# Mutating a nanobody against a Planctomycetaceae recombinase

A lone tryptophan, set in a loop between short helical stretches, is the most distinctive residue on this part of the target, a recombinase family protein from a Planctomycetaceae bacterium. The sequence may cover just one domain.

Target: MNHKQPIRPAIYVRASSKGPVGTGAIASQVDALRARIRQDDLVLEGSFCFIDEGASGISSHRPALDRLRDQVAMGAVDRIYVHSPDRLAWNRDDYVLIIDDFQHFGIEIIFIDQALKGGPVEKPL

The binder was a nanobody (VHH), numbered sequentially along its chain rather than by an antibody scheme.

Starting design: QVQLQESGGGLVQAGGSLRLSCAASGRSFSIPIMGWYRQAPGKERELVATIISDDGTEYADSVRGRFTIARDNAKNTVYLQMNSLNPEDTAVYYCNALLLSIRPGEKYDYWGQGTQVTVSS

Predicted complex (target, then binder):
Amino acid sequence: MNHKQPIRPAIYVRASSKGPVGTGAIASQVDALRARIRQDDLVLEGSFCFIDEGASGISSHRPALDRLRDQVAMGAVDRIYVHSPDRLAWNRDDYVLIIDDFQHFGIEIIFIDQALKGGPVEKPL
Amino acid sequence: QVQLQESGGGLVQAGGSLRLSCAASGRSFSIPIMGWYRQAPGKERELVATIISDDGTEYADSVRGRFTIARDNAKNTVYLQMNSLNPEDTAVYYCNALLLSIRPGEKYDYWGQGTQVTVSS
Repeated sequence: MNHKQPIRPAIYVRASSKGPVGTGAIASQVDALRARIRQDDLVLEGSFCFIDEGASGISSHRPALDRLRDQVAMGAVDRIYVHSPDRLAWNRDDYVLIIDDFQHFGIEIIFIDQALKGGPVEKPL
Repeated sequence: QVQLQESGGGLVQAGGSLRLSCAASGRSFSIPIMGWYRQAPGKERELVATIISDDGTEYADSVRGRFTIARDNAKNTVYLQMNSLNPEDTAVYYCNALLLSIRPGEKYDYWGQGTQVTVSS
């Protein structure tokens, strides 16, 4: 029985629409996403780092997201790492459309700022 | 599975205030997207407010400036503070939670049973 091919990761990064725009915010996201991919024992190819600078999640002008969606449709990506859901969309309808599209192509999505794990939750006193 | 329980509905006079709560329970307590929708008799369900993570909020134009959505991530609970209520706000209010799917095909879109809000003049 042949083993499955290694998982092929990509990252998507977008500048926050809150507060002053700073280059450090993008670099911090990239560093955190690369660190998580290393923790998962995966290798990120440089061409699979997709960054939209100054873009809004409401705007239709997200050329790096468009290129990522093209790579997904071509079957080149298995897992997408994103810092938080608000990097993909600002509203529910756009979020659902993007997630449904990725799920249609069998893509796993990891948001590194949010844990859907059963981590400890501090109870109120 | 995730269960959503709304509370805080009821009868209130025009100009008054009301606070809705929606508590999510289940195996995961971290829910990245929560929101409120409403449905008046004979009308389609419409967006009231959503909150994505800690950074993103969206409001229907009809409630902007009067309603505030907030969440307590430690309790997996979302709140809707409704101020300056008018009779047109009368509806059943539904909580919605969108979970992040780690695997393809996993259910990620959950709805509550609804809570009635009635605003009298």

Nobody measured binding here: every structure and outcome came from a prediction model. Each mutant was made from, and compared with, the best design so far, called the reference. The first reference was the starting design, which the model could not place on the target with confidence.

## 1. S101L

S101L, in CDR3, came out behind in the prediction. It replaced a small hydroxyl side chain with a larger, greasy one. Neither version had a reliable pose, so no particular contact could be blamed.

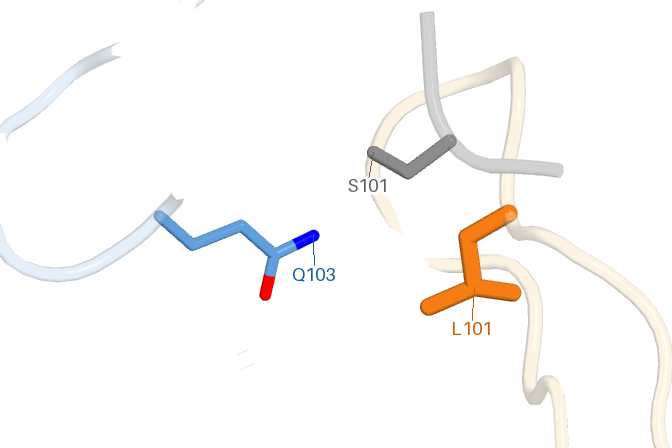
S101L near target Q103, with the old side chain gray, the new one orange and target residues blue, as in all the close-ups. Each close-up shows one of several predicted models, with close polar atoms joined by dashes; some don't hold up in repeat predictions, and the text doesn't count them.

## 2. F29E and N96K

F29E in CDR1, combined with N96K at the base of CDR3, gave a poorer predicted binder. An aromatic ring became an acid and a neutral amide became a long cation. The placement stayed uncertain, and the two effects could not be separated.

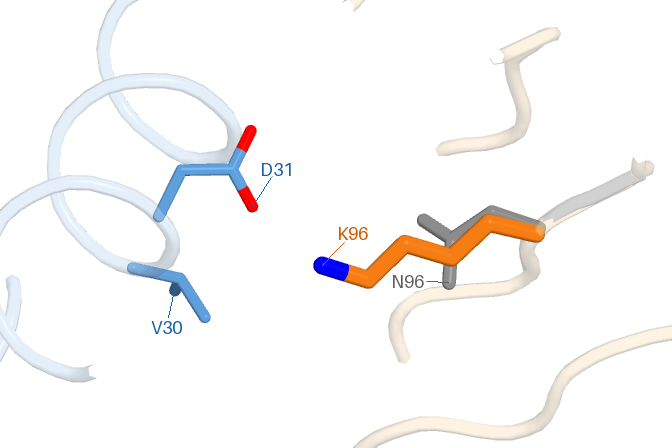
N96K with target V30 and D31, the old binder overlaid on the new pose.

## 3. K107E and Y108F

The CDR3 pair K107E and Y108F was inferior by the score. The first reversed a charge, while the second removed a hydroxyl and kept the ring. With no dependable binding mode, there were no contacts to explain the drop.

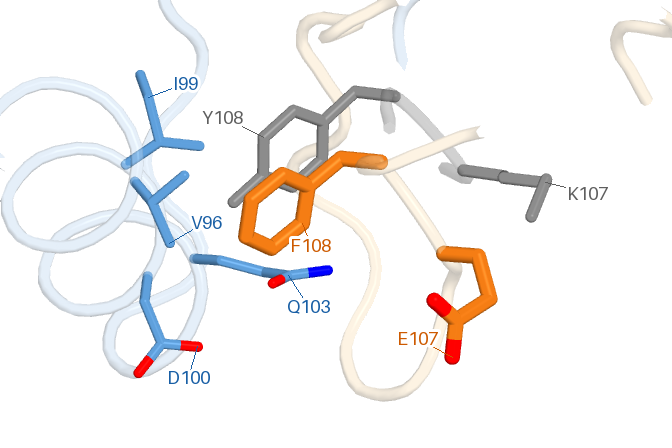
Y108F and K107E with target V96, I99, D100 and Q103.

## 4. L98Y

L98Y was expected to be a weaker binder than the reference. Tyrosine is bulkier and more polar than leucine, and may have fitted this part of CDR3 less well, but the complex was too uncertain to show it.

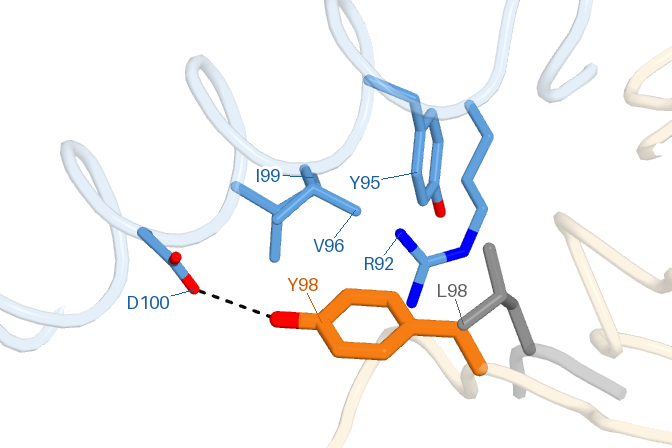
L98Y with target R92, Y95, V96, I99 and D100.

## 5. S30R, L98S and Y108R

Together, S30R in CDR1 and L98S and Y108R in CDR3 came out behind in the prediction. The mutant added positive charge to both loops and gave up hydrophobic surface in CDR3. It found no settled position on the target.

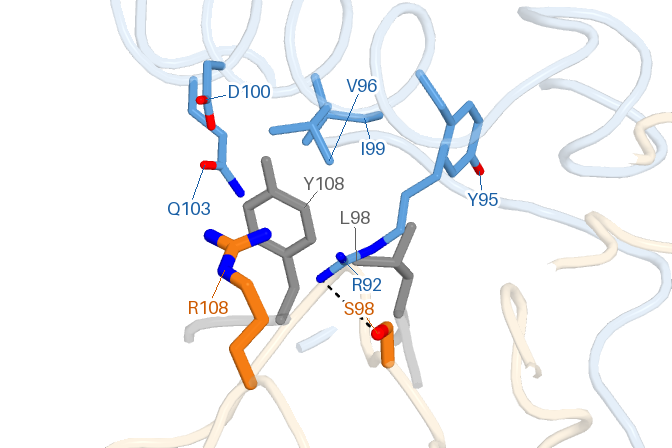
Y108R and L98S with target R92, Y95, V96, I99, D100 and Q103.

## 6. Y108G

With Y108G alone, the nanobody was a poorer predicted binder. Glycine removes the whole side chain and frees the backbone, so a floppier CDR3 was one possible cause. The pose remained unresolved.

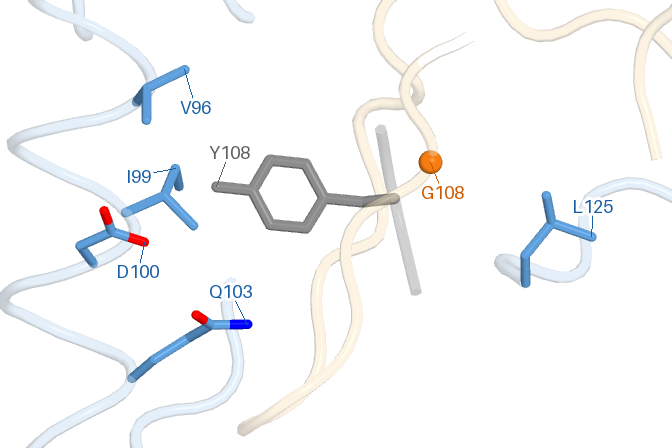
Y108G with target V96, I99, D100, Q103 and L125.

## 7. S28Y and D55Q

S28Y in CDR1 and D55Q in CDR2 left the score about level. Neither the added ring nor the neutral amide that replaced the acid kept a consistent contact with the target. The starting design remained the reference.

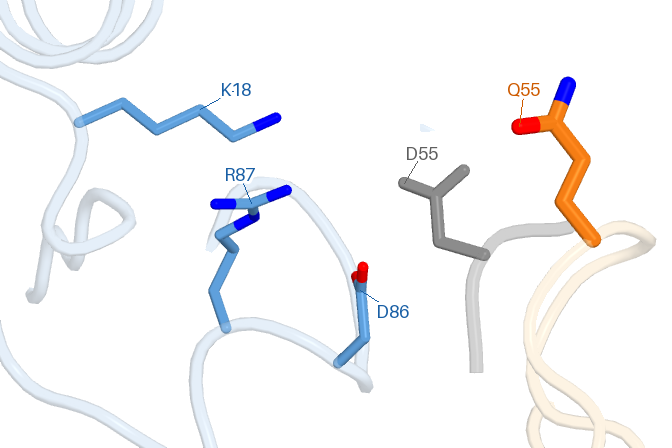
D55Q with target K18, D86 and R87.

## 8. F29E

F29E by itself was inferior by the score, so this CDR1 mutation was unfavorable even without N96K. Trading phenylalanine for a charge could have cost packing within the nanobody or against the target. Without a trustworthy pose, that remained a guess.

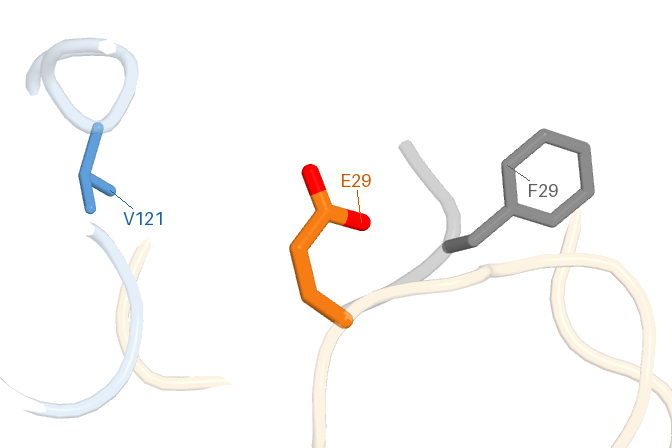
F29E with target V121.

## 9. P32I and G56D

The mutant carrying P32I in CDR1 and G56D in CDR2 was expected to bind more weakly. Proline restricts a backbone and glycine permits unusual turns, so either replacement might have reshaped its loop. The model again offered no firm placement.

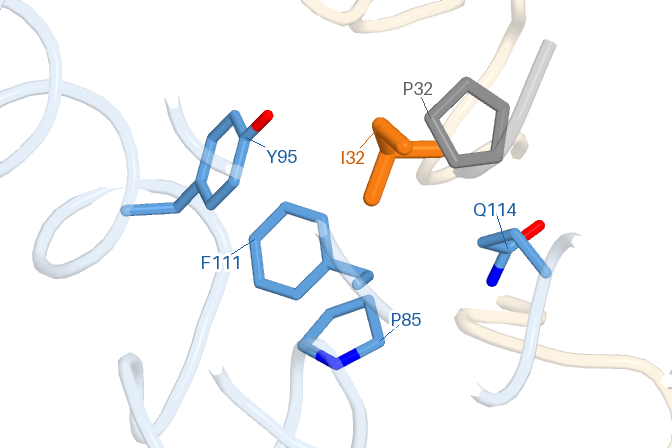
P32I with target P85, Y95, F111 and Q114, the old binder overlaid on the new pose.

## 10. D55M and L98E

D55M and L98E made a poorer predicted binder. CDR2 lost an acid and CDR3 gained one, with the docking still ambiguous. Every mutant that replaced L98 had fallen behind, though only L98Y tested that position alone.

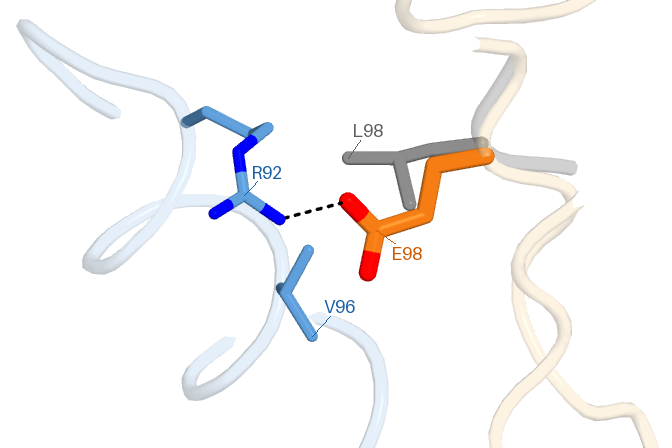
L98E with target R92 and V96, the old binder overlaid on the new pose.

## 11. E58D and K107R

E58D in CDR2 and K107R in CDR3 came out ahead in the prediction, and a confident pose emerged. The binder's shortened acid, D58, rested against target N91, next to the tryptophan W90. The binder's R107 lay against target V96 and formed a salt bridge with target D100, both on a helix.

Both mutations kept their charge and changed its geometry. Arginine's flat, broad head pairs well with a carboxylate, while aspartate holds its charge closer to the backbone. Neither was tested alone, so the credit belonged to the pair. This mutant became the reference.

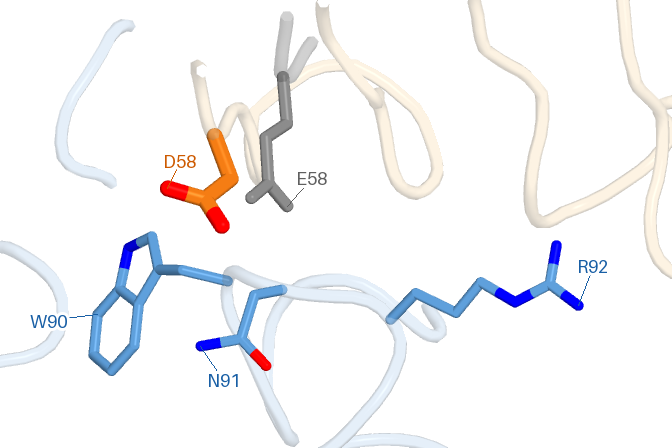
E58D with target W90, N91 and R92.

## 12. N96E and P104L

N96E and P104L, both in CDR3, were inferior by the score. The binder's N96 had hydrogen-bonded to target R92, and the glutamate packed against that arginine and made a salt bridge. The binder's P104 had rested on target Q103, whereas the leucine found no lasting partner.

Elsewhere, binder T50, D54 and I102 picked up contacts with target R92, K117 and I99, respectively. However, binder S101 lost its backbone hydrogen bond to target Q103, and binder D55 lost its salt bridge to target R14. Removing the proline may have loosened CDR3 by more than the new ion pairs could repay.

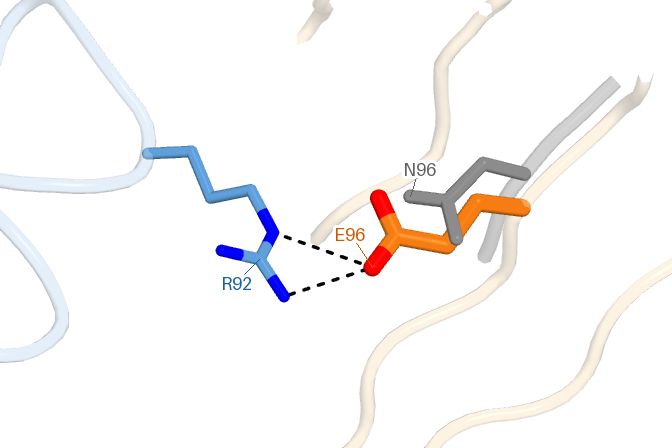
N96E with target R92.

## 13. I52V, D58E and L100V

I52V and D58E in CDR2, with L100V in CDR3, were expected to weaken binding. The binder's I52 had nestled among target P85, D86, A89, W90, N91 and Y95, but valine reached only W90. Restoring glutamate at binder position 58 left only a glancing contact with target N91. Valine at binder position 100 met target F111 and Q114, where leucine had covered Y95 and I99.

The whole pose shifted. Binder Y37, L98 and L99 gained contacts around target R92 and Y95, while binder S53 left target D86 and binder D55 left target R14. The smaller hydrophobic side chains may have underfilled their sites, though the reversal at 58 could also have contributed.

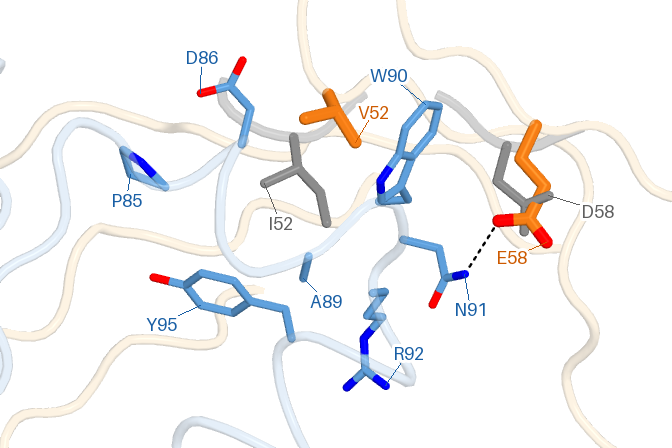
I52V and D58E with target P85, D86, A89, W90, N91, R92 and Y95.

## 14. T50V

T50V, in CDR2, came out far behind in the prediction. The binder's threonine had only grazed target R92, yet with valine the confident pose vanished. So faint a contact did not explain the loss. Because the two side chains have nearly the same shape, the hydroxyl probably mattered, perhaps by supporting the nanobody's own structure or keeping the surface near that arginine polar.

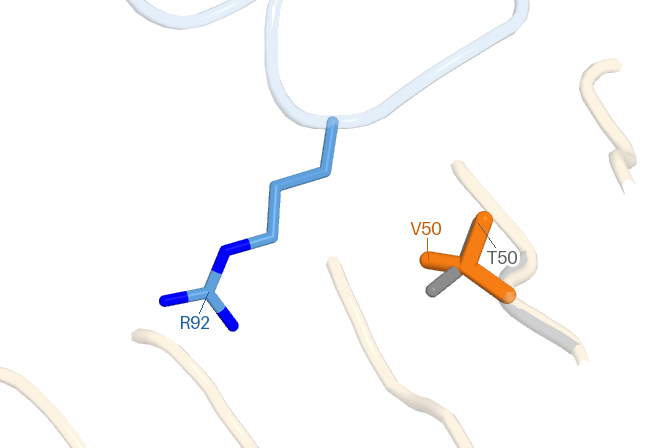
T50V with target R92, the mutant overlaid on the reference pose.

## 15. R27G, S53A and L100W

R27G, S53A and L100W, one in each CDR, produced a far poorer predicted binder, with no reliable pose left. The binder's R27 had merely brushed the target's tail, K123 to L125. Its S53 had packed against target D86 and hydrogen-bonded to that residue's backbone, and its L100 had sat on target Y95 and I99.

Alanine has no hydroxyl to offer, tryptophan may have been too large for the leucine's site, and glycine could have loosened CDR1. Any of these might have been responsible.

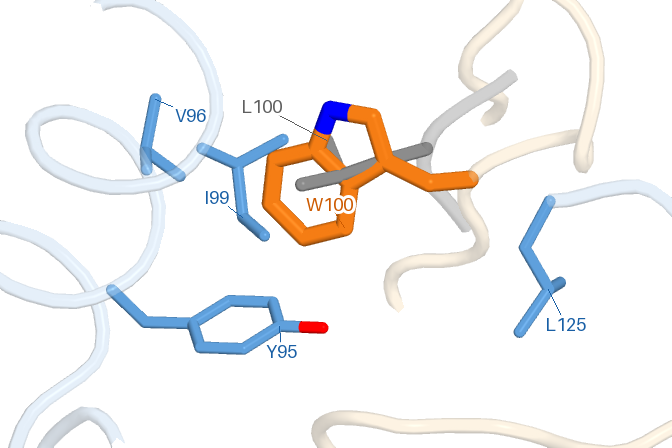
L100W with target Y95, V96, I99 and L125, the mutant overlaid on the reference pose.

## 16. D55E

D55E, in CDR2, was far superior by the score. The binder's aspartate had made salt bridges with target R14 and R87 and hydrogen bonds to target S17 and K18. Glutamate gave up R14 but kept R87, the bonds to S17 and K18, and a backbone hydrogen bond to target D86. It also reached target S16, with a hydrogen bond, and packed against W90. The like charge of D86 remained close by.

Nearby, binder D58 gained a hydrogen bond to target N91. Binder I52 lost its packing on target A89 and N91, and binder S30 lost a hydrogen bond to target Q114. The extra methylene plausibly let the acid reach the serine loop while lying against the tryptophan. This single mutation was carried into the new reference.

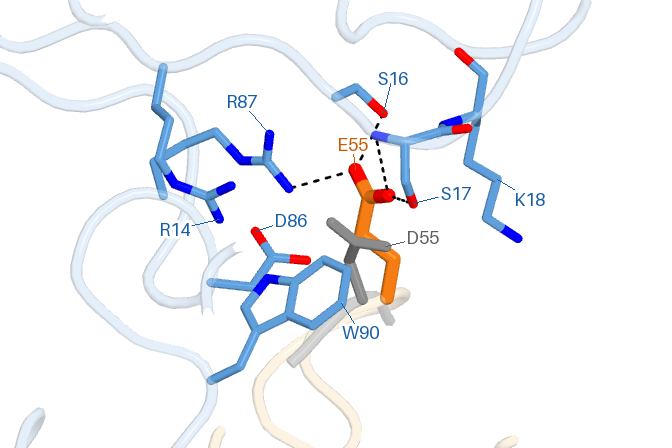
D55E with target R14, S16, S17, K18, D86, R87 and W90.

## 17. E55S, L99W and I102L

E55S in CDR2, with L99W and I102L in CDR3, was expected to be a much weaker binder. Serine made only a hydrogen bond to target D86, losing the glutamate's hold on target S16, S17, K18, R87 and W90. Neither residue at binder position 99 engaged the target consistently. At binder position 102, light contact with target Q103 and the tail gave way to light contact with target I109.

Binder D54 also lost its backbone hydrogen bond to target D86, and binder R107 slipped off target V96. Losing the long acid was the likeliest cause, although it was not isolated.

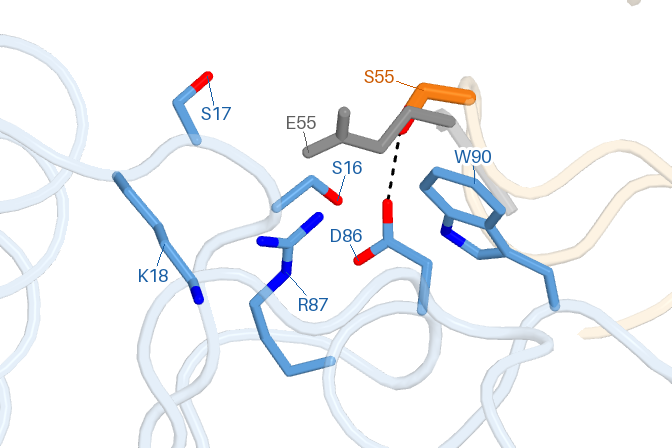
E55S with target S16, S17, K18, D86, R87 and W90.

## 18. S28T, S30T and Y108F

S28T and S30T in CDR1, with Y108F in CDR3, gave a better predicted binder. The binder's T28 just reached target P120, where serine had had no regular partner. Its T30 made a backbone hydrogen bond to target Q114, which S30 had only skimmed. Position 108 had no persistent target contact with either ring.

Binder F29 and L99 now packed on target P124, and binder P32 on target L125, while binder I33 left target R92 and binder R107 left target V96. Branched threonines may have steadied CDR1 beside the target's tail, but no mutation could be credited alone. All three were kept.

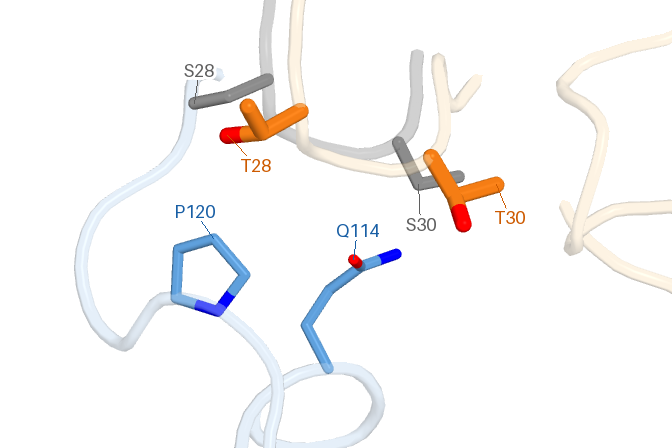
S30T and S28T with target Q114 and P120.

## What the predictions favor

Mutant 18 was the best design overall. It carried S28T, S30T, D55E, E58D, K107R and Y108F, had a confident modelled interface, and was far superior to the start by the score.

Final design: QVQLQESGGGLVQAGGSLRLSCAASGRTFTIPIMGWYRQAPGKERELVATIISDEGTDYADSVRGRFTIARDNAKNTVYLQMNSLNPEDTAVYYCNALLLSIRPGERFDYWGQGTQVTVSS

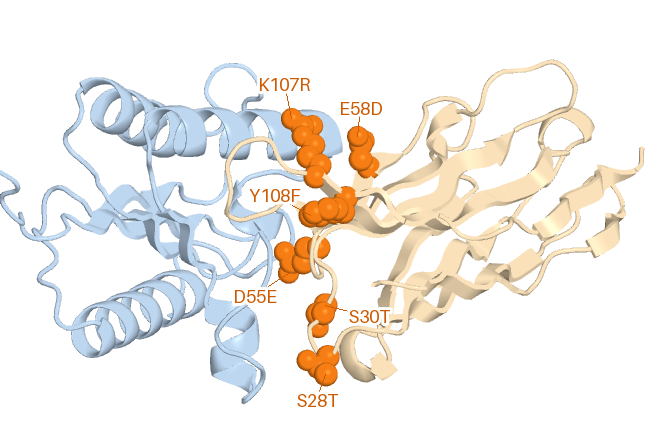
The whole final complex, with the target pale blue, the binder pale orange and the side chains that differ from the start as orange spheres.

Around target W90, the predictions favored a closely fitted CDR2. Binder I52 covered target P85, D86, W90 and Y95, while binder S53 hydrogen-bonded to the D86 backbone. The clearest single gain was a long acid at binder position 55, reaching target S16, R87 and W90. Binder D54 paired with target K117, and the short acid D58 bonded to target N91.

Target R92 was best served by a mostly polar surround: hydrogen bonds from binder N96 and framework Y37, a salt bridge from D109, and packing from T50 and L98. Further along that helix, a leucine at binder position 100 covered target Y95, V96 and I99, and binder R107 answered target D100. Target Q103 met the backbone of binder S101 and I102 and the ring of P104. Hydrophobic binder residues F29, P32, L99 and L100 held the target's tail.

The predictions argued most sharply against valine at binder position 50. F29E, L98Y, S101L and Y108G were also unfavorable alone, though only in the poorly placed starting design. Evidence from combined mutations counted, less firmly, against shrinking I52, resizing L100, removing the S53 hydroxyl or the E55 acid, and replacing P104. Every gain came from conservative changes that kept the charge and adjusted length, shape or polarity.